# Designing a minibinder for Lichtheimia N-alpha-acetyltransferase 50

A loop tyrosine, offering both an aromatic ring and a hydrogen-bonding hydroxyl, marks this site on N-alpha-acetyltransferase 50 from Lichtheimia. All target–binder structures here are computer models, and the outcomes drawn from them are predictions, not measurements.

Target sequence: MSPQQTDRVALVNVTADNVKMLSKLNAVIFPVQYGTTFYRDVLYVGELAKLAYFGGMCVGAICCRPEMDGTRIYIMTLGVLAPYRHLGTGSQLLTHVLQHASRVPRFTYIYLHVQITNQAALTFYQKHGFHIIGMEKNYYRDIEPRDAYILRRINIPSPSH

Starting 63-residue minibinder: MEKRYKVEPIFTENGEPIMLMANATRSELEAHLKALERYIREKGEDKYVKKAIEVIKKLLSED

This is the structural model for those sequences.
């Protein structure tokens, strides 16, 4: 480890002790409010939900859910507090989930929705091997434009031999 | 043995926490200071981030 560990982002599991921090973070970052079911379920997804800590403070998180009997991963939220978005934390969170998926061959792909005008997010996910595979019209209820691209990354299993 | 600093919460205009820490080490404050100063350089002036920088600098100046 580098002698400047406080300058690094640390990823930790979501637990009953820190899930309130996750809810506070999501309430600030996203226009959509998530209910008690979301925060209960996130406790049981293991490596598919992580908090990112920088300098002793939670600055970001990723929350995913497995779907179709654990054969695909949906990214529900990935976000970083605006003052801290220059630390590479979003890539660390996403890469963690992608690396985990590569060790679980049962997952066939990872996917999410991105608002069609969100060029920064589109560029970000495409750098990580996601491709636009379609569009869902009127996906968002309360923001314009309401349409979303569907982005997908095929899961690339780790070599077994 | 390691000095801890009591830090009051600071939020952006949009309610995003900048400093939401109960107790902070010197190393943690210095990491946040570096990150927030970079934010100002890249994104321009933000009075809430600027206030957080001033709070951190004041805390670090205390023996």
């Amino acid at each position: 480890m580098s002698p400047q560990q406080t300058d690094r982002v640390a990823l930790v599991n979501v637990t009953a002790d820190n899930v309130k921090m996750l809810s506070k973070l999501n309430a600030v970052i996203f226009p959509v409010q998530y209910g008690t079911t979301f925060y209960r379920d996130v406790l049981y997804v293991g490596e598919l939900a992580k908090l990112a800590y920088f300098g002793g403070m939670c600055v970001g998180a990723i929350c995913c859910r497995p779907e179709m009997d654990g054969t695909r991963i949906y990214i529900m939220t990935l976000g970083v507090l605006a003052p801290y978005r220059h630390l590479g934390t979003g890539s660390q969170l996403l890469t963690h989930v992608l690396q985990h998926a590569s060790r679980v061959p049962r997952f066939t792909y990872i996917y999410l929705h991105v608002q069609i005008t969100n060029q920064a997010a589109l560029t970000f996910y495409q750098k990580h091997g996601f491709h636009i595979i379609g569009m869902e019209k009127n996906y968002y209820r309360d923001i314009e434009p309401r349409d979303a691209y569907i982005l997908r990354r095929i899961n690339i299993p780790s070599p077994s031999h | 043995m390691e000095k801890r600093y009591k830090v009051e919460p600071i939020f952006t205009e949009n309610g995003e926490p900048i400093m939401l820490m109960a107790n902070a080490t010197r190393s943690e404050l210095e990491a946040h200071l570096k990150a927030l100063e970079r934010y100002i350089r890249e994104k321009g002036e933000d009075k809430y981030v600027k206030k957080a920088i001033e709070v951190i600098k004041k805390l670090l100046s205390e023996d």

Each round alters the current lead, and its changes carry forward only if the variant ranks higher.

## Round 1: E28L + H32Y

On the binder's first helix, Glu28 touches target Thr6 and Gly55. Binder His32 nestles among target Phe54, Gly55, Met57 and Tyr84, hydrogen-bonding to that tyrosine and the backbone of the first two. The variant ranks far lower, with no reliable placement. Tyrosine may be too large to reproduce histidine's bonds, though neither change is isolated.

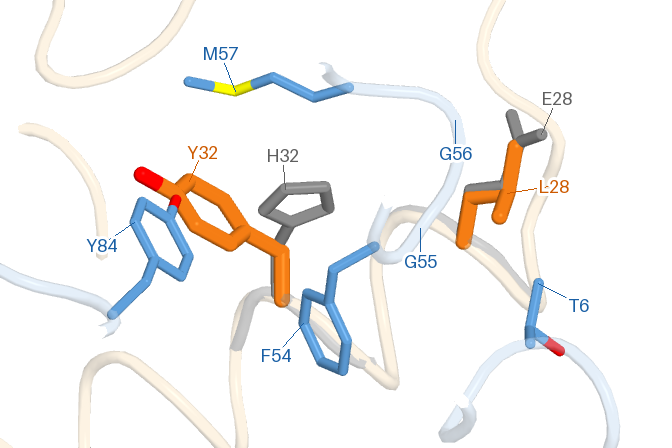
H32Y and E28L overlaid on the earlier pose near target Phe54, Gly55 and Tyr84, with old side chains gray, new ones orange and target residues blue. In every panel, a dashed line is a polar contact in that particular model; only those that persist from model to model count as bonds in the text.

## Round 2: T12S

Binder Thr12 lies in a loop, without consistent target contact. The ranking is essentially unchanged. Serine finds no steady partner either, and binder Tyr39 loses contact with target Ala82 at no evident cost.

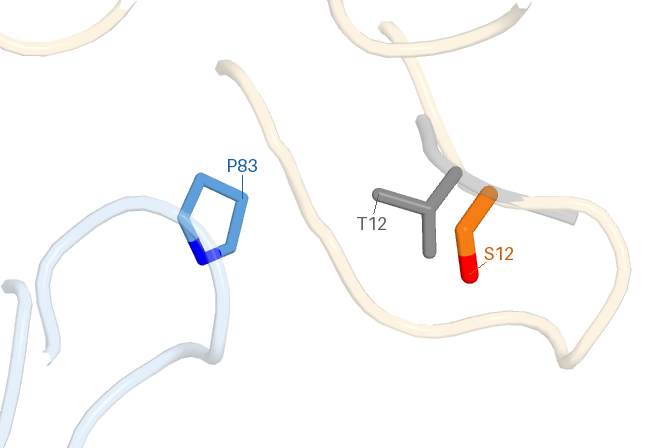
T12S, shown with target Pro83.

## Round 3: H32T

Binder His32, which bridges target Tyr84 and the Phe54–Gly55 backbone, now changes alone. The design ranks far lower and cannot be docked with confidence. Threonine is probably too short to span these partners, suggesting that histidine's particular geometry matters.

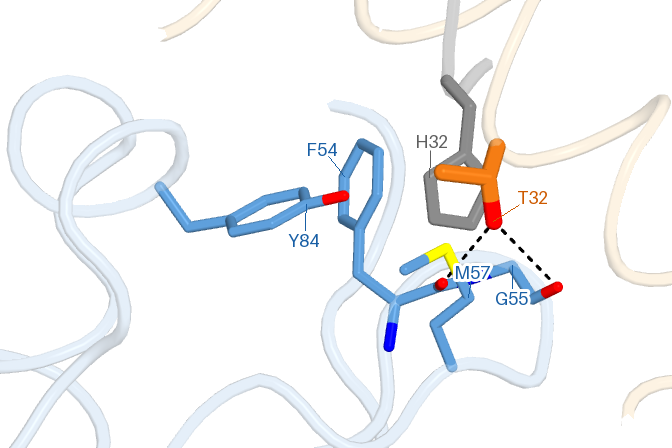
H32T among target Phe54, Gly55, Met57 and Tyr84.

## Round 4: I18L

In the binder's loop, Ile18 only grazes target Met57, Pro83 and Tyr84. Leucine ranks higher and joins the current lead. It rests against target Pro83, perhaps because moving the branch away from the backbone improves its fit against the ring.

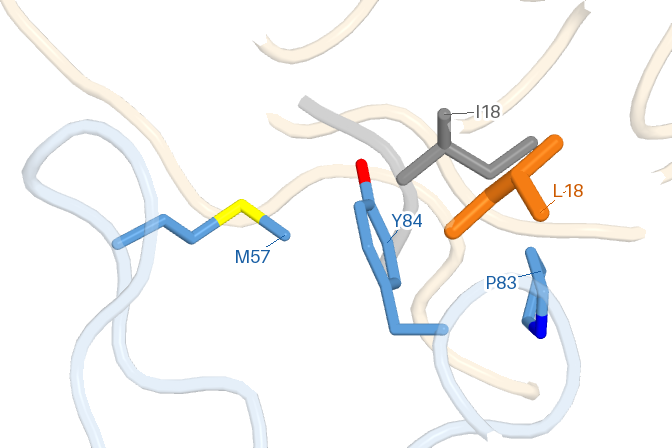
I18L beside target Met57, Pro83 and Tyr84.

## Round 5: L18Q + E28Q

Binder Leu18 contacts target Pro83, while binder Glu28 meets target Gly55. With both turned to glutamine, the design ranks far lower, and its position is uncertain. A polar amide plausibly suits the proline ring poorly, but either change could contribute.

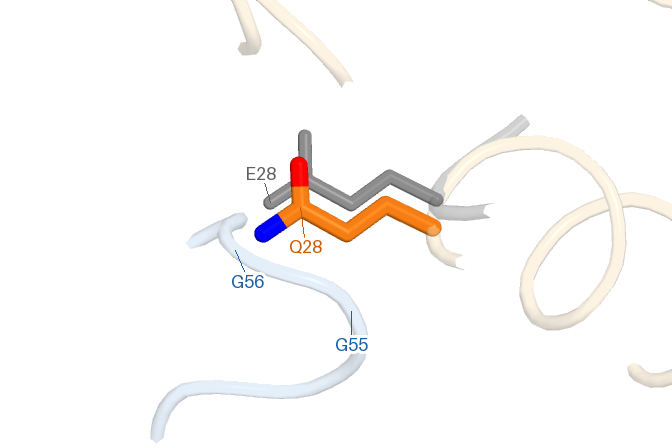
E28Q near target Gly55 and Gly56.

## Round 6: P17D + A35G

The binder's loop Pro17 brushes target Val28, and its helical Ala35 sits against target Phe54 and Tyr84. This pair ranks far lower, leaving no dependable pose. Losing proline may loosen the loop, while glycine removes a contacting methyl group and tends to weaken helices.

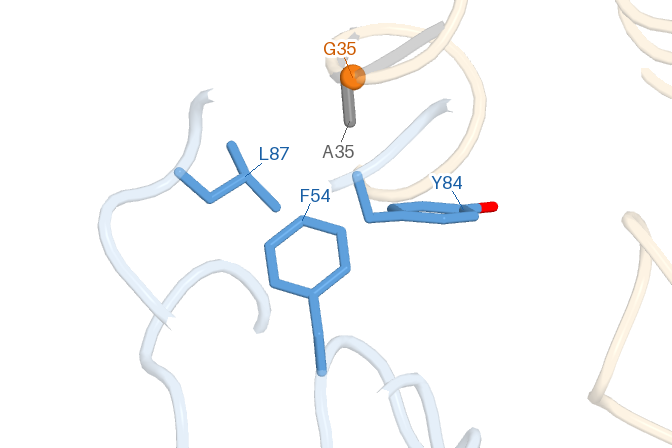
A35G overlaid on the earlier pose, with target Phe54, Tyr84 and Leu87.

## Round 7: A35V + L59A

Binder Ala35 faces target Phe54 and Tyr84, whereas Leu59, on the binder's second helix, has no regular target partner. The variant ranks higher and becomes the current lead.

Val35 keeps both aromatic contacts and reaches target His86, while Ala59 stays off the interface. Binder Thr12 gains target Val28, and binder Ala31 loses target Thr6. Fuller hydrophobic packing by valine is a plausible explanation, although the gain belongs to the pair.

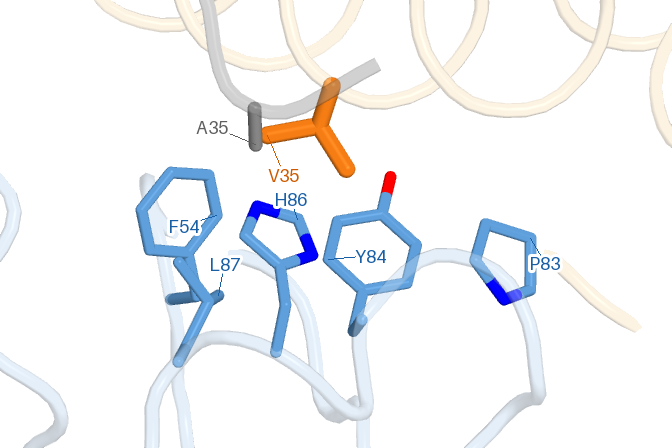
A35V with target Phe54, Tyr84 and His86.

## Round 8: T12A + E16K

Within the binder's loop, Thr12 leans on target Val28 and Glu16 skims target Lys24. Together the changes rank far higher, and both carry forward.

Ala12 only brushes Val28, and Lys16 has no lasting contact, but the binder shifts. Its Pro9 and Phe11 take over target Met57 from its Met19 and Met21, and Phe11 also reaches target Leu81. The benefit probably comes from this rearranged hydrophobic contact; which change triggers it is unresolved.

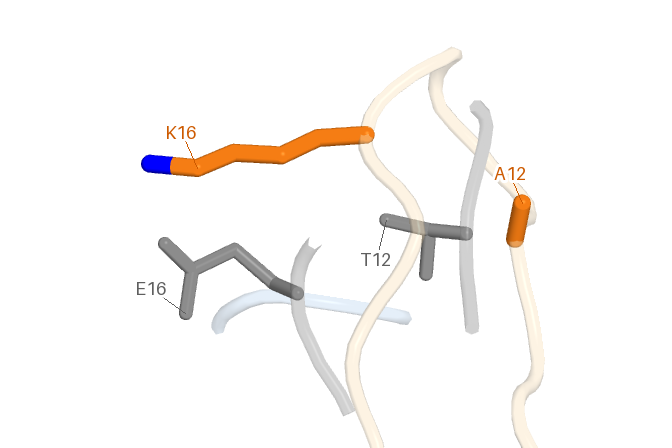
E16K and T12A, with the old binder superimposed on the new pose.

## Round 9: P17V + E28Q

Binder Pro17 now lacks a steady target contact, and binder Glu28 still meets target Gly55. The result ranks lower. Val17 finds no partner and Gln28 retains Gly55, but the pose moves: binder Met19 and Met21 replace Pro9 and Phe11 at target Met57, and Phe11 leaves target Leu81. Proline may matter through loop shape.

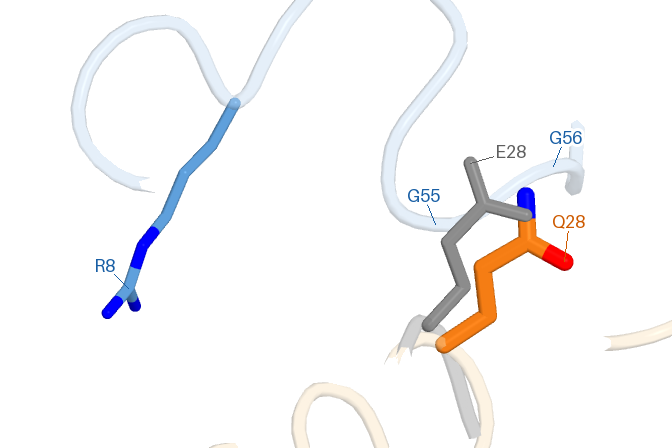
E28Q beside target Arg8, Gly55 and Gly56.

## Round 10: A24L + A31R

Ala24, on a binder strand, lightly touches target Gly55; binder Ala31 lies against target Arg8 and Phe54. Enlarging both gives a design that ranks lower.

Leu24 meets target Gly56, and Arg31 hydrogen-bonds to the backbone of target Gln5 and Thr6. However, binder Asn23 loses its backbone bond to Gly56, binder Ser27 its bond to Arg8, and binder Pro9 its contact with target Met57. These losses apparently outweigh the additions.

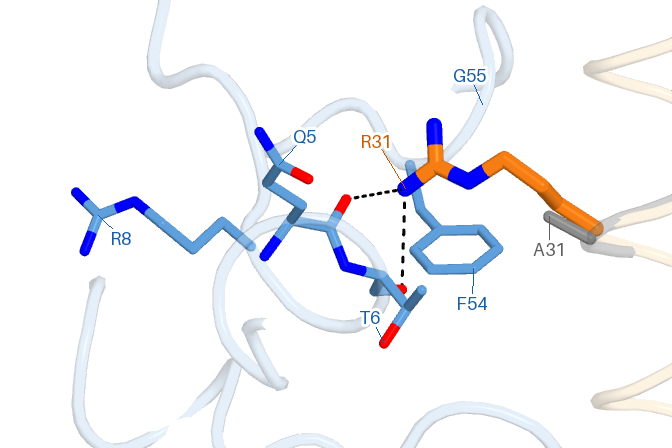
A31R among target Gln5, Thr6, Arg8 and Phe54.

## Round 11: A24L

Binder Ala24, at the edge of target Gly55, changes by itself. Leucine ranks lower. It again contacts target Gly56 while binder Asn23 loses its backbone bond there, and binder Pro9 and Leu20 part from target Met57 and Leu81, respectively. The added bulk seems to pry the strand away.

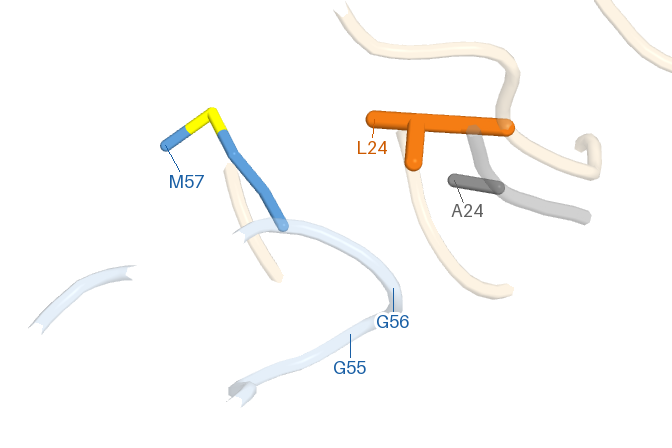
A24L next to target Gly55, Gly56 and Met57.

## Round 12: E28Q

Binder Glu28, resting on target Gly55, becomes its neutral amide. The variant ranks about level with the current lead and is not kept. Glutamine preserves the contact, so the charge appears dispensable. This points toward P17V in round 9 and, less directly, L18Q in round 5 as the costly changes.

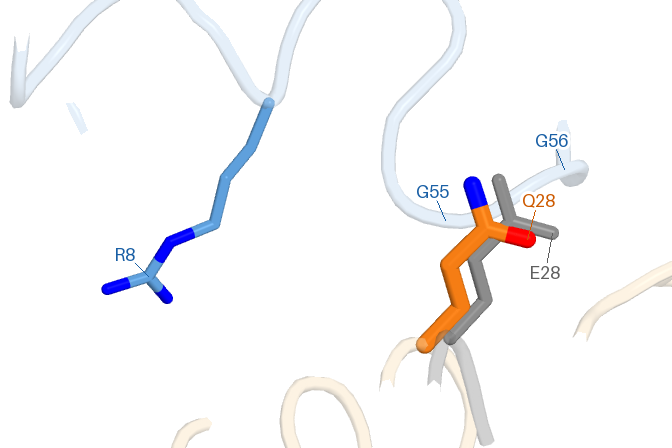
E28Q with target Arg8, Gly55 and Gly56.

## Round 13: E13D + R38E

From the binder's loop, Glu13 touches target Val28, hydrogen-bonds to the backbone of target Ala82 and forms a salt bridge with target Arg85. The binder's helical Arg38 grazes target Met1 and His86. The combination ranks far lower.

Neither new residue holds a contact, and the shifted binder loses its Pro9 and Phe11 contacts with the target's Met57–Leu81 patch. Aspartate keeps the charge but may lack the reach, though R38E could share responsibility.

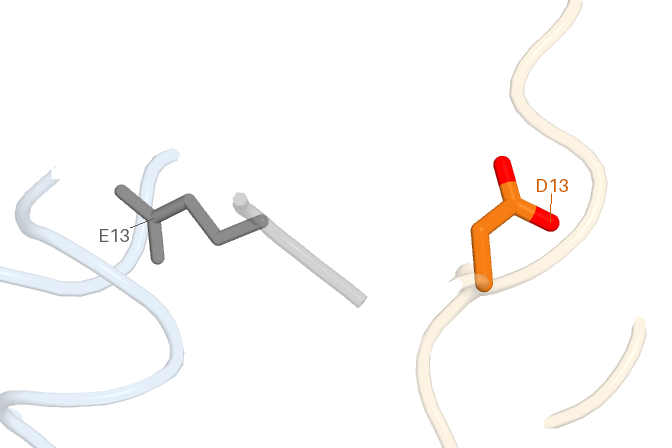
E13D, with the old binder laid over the new pose.

## Round 14: P17V + A31R

Binder Pro17 has no stable target partner, while binder Ala31 contacts target Arg8 and Phe54. This variant ranks far lower. Arg31 keeps only Phe54, Val17 skims target Lys24 and Val28, and binder Pro9 and Phe11 slip from the Met57–Leu81 patch. A looser loop and a crowded helix may compound each other.

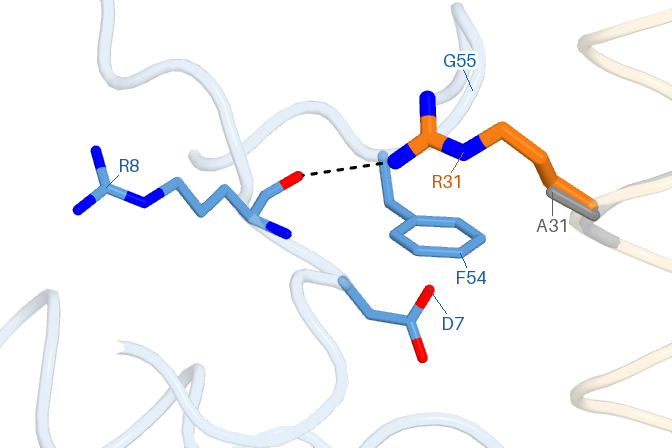
A31R near target Asp7, Arg8 and Phe54.

## Round 15: P17V

Only binder Pro17, without steady target contact, is replaced. On its own, valine ranks lower. It brushes target Val28, but the pose shifts and the same Pro9 and Phe11 contacts vanish, supporting a role for proline's ring in shaping the loop. The steeper fall in round 14 suggests an added cost from A31R.

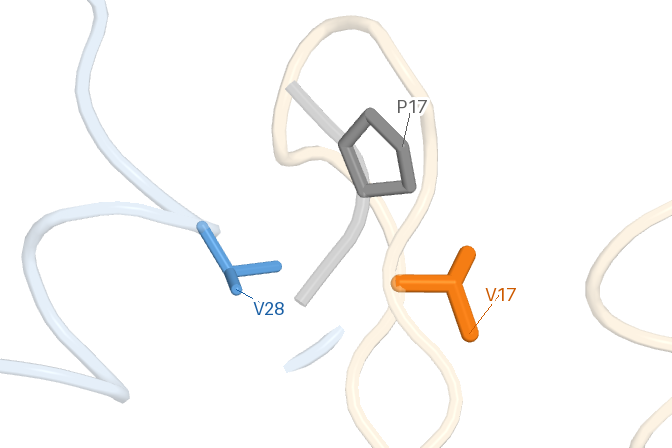
P17V near target Val28, with the old binder overlaid on the new pose.

## Round 16: V55I

Val55, on the binder's second helix, makes no persistent target contact. The ranking holds roughly steady, and valine stays. Isoleucine likewise remains off the interface, where its extra carbon presumably matters little.

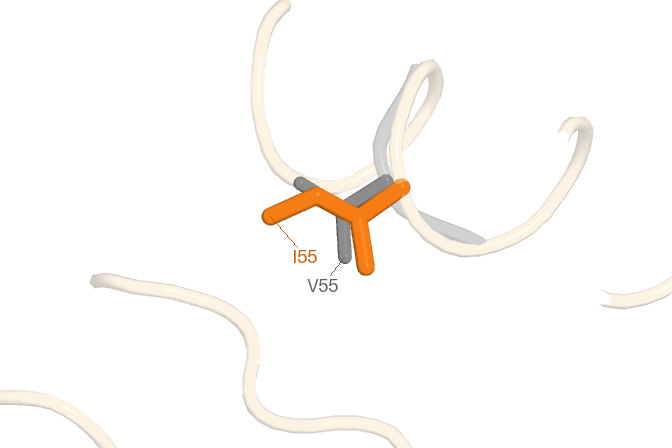
A close view of V55I.

## Round 17: A22G

On the binder's strand, Ala22 presses against target Met57. Removing its methyl group leaves the design ranked far lower. Gly22 loses that contact, binder Met21 moves onto Met57, and binder Pro9 and Phe11 leave the Met57–Leu81 patch. Alanine likely supplies both close packing and backbone restraint.

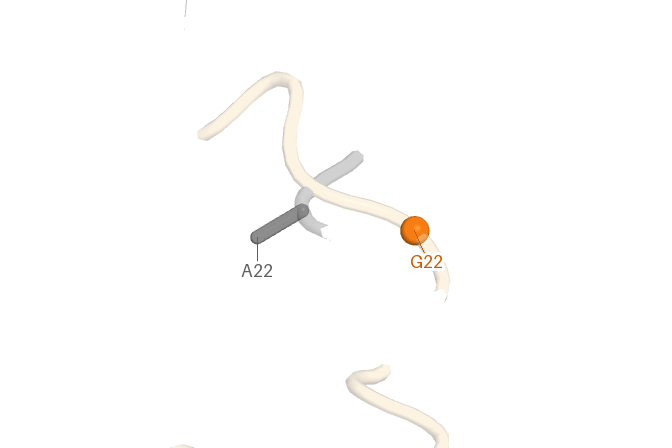
A22G, with the old binder superimposed on the new pose.

## What the target wants

The best design comes from round 8 and carries T12A + E16K + I18L + A35V + L59A. It ranks far higher than the start, with a confidently predicted interface.

Final sequence: MEKRYKVEPIFAENGKPLMLMANATRSELEAHLKVLERYIREKGEDKYVKKAIEVIKKALSED

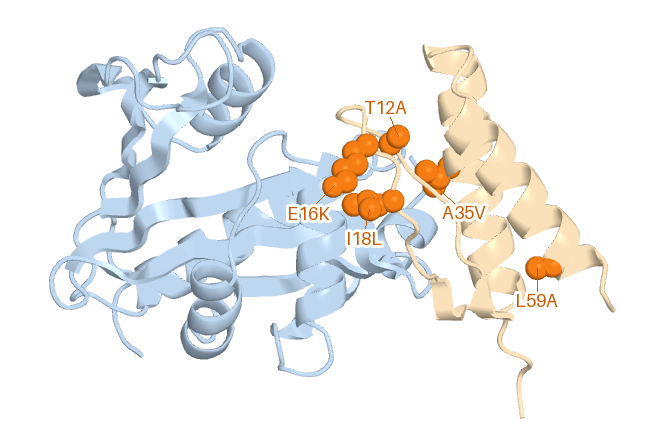
The final complex, with the target pale blue, the binder pale orange and side chains that differ from the start as orange spheres.

Around target Phe54 and Tyr84, the predictions favor a binder helix with histidine at 32 for hydrogen bonding and a compact hydrophobic residue, such as valine, at 35. Binder Leu36 and Tyr39 extend this surface over target Pro83.

In the binder's loop, they favor nonpolar Pro9, Phe11 and Leu20 across target Met57 and Leu81, and leucine at 18, now against target Lys24, Ala27 and Val28. The preferred pose also has a long acidic side chain at 13 reaching target Arg85, binder Asn14 bonding to the backbone of target Val28 and Ile29, and proline at 17 apparently bracing the loop.

Alanine is favored at binder positions 22, 24 and 31, with binder Asn23 close enough for a backbone bond to target Gly56. The predictions argue against glycine at 22, bulk at 24 or 31, replacing His32, and loop changes that pull Phe11 off its hydrophobic patch.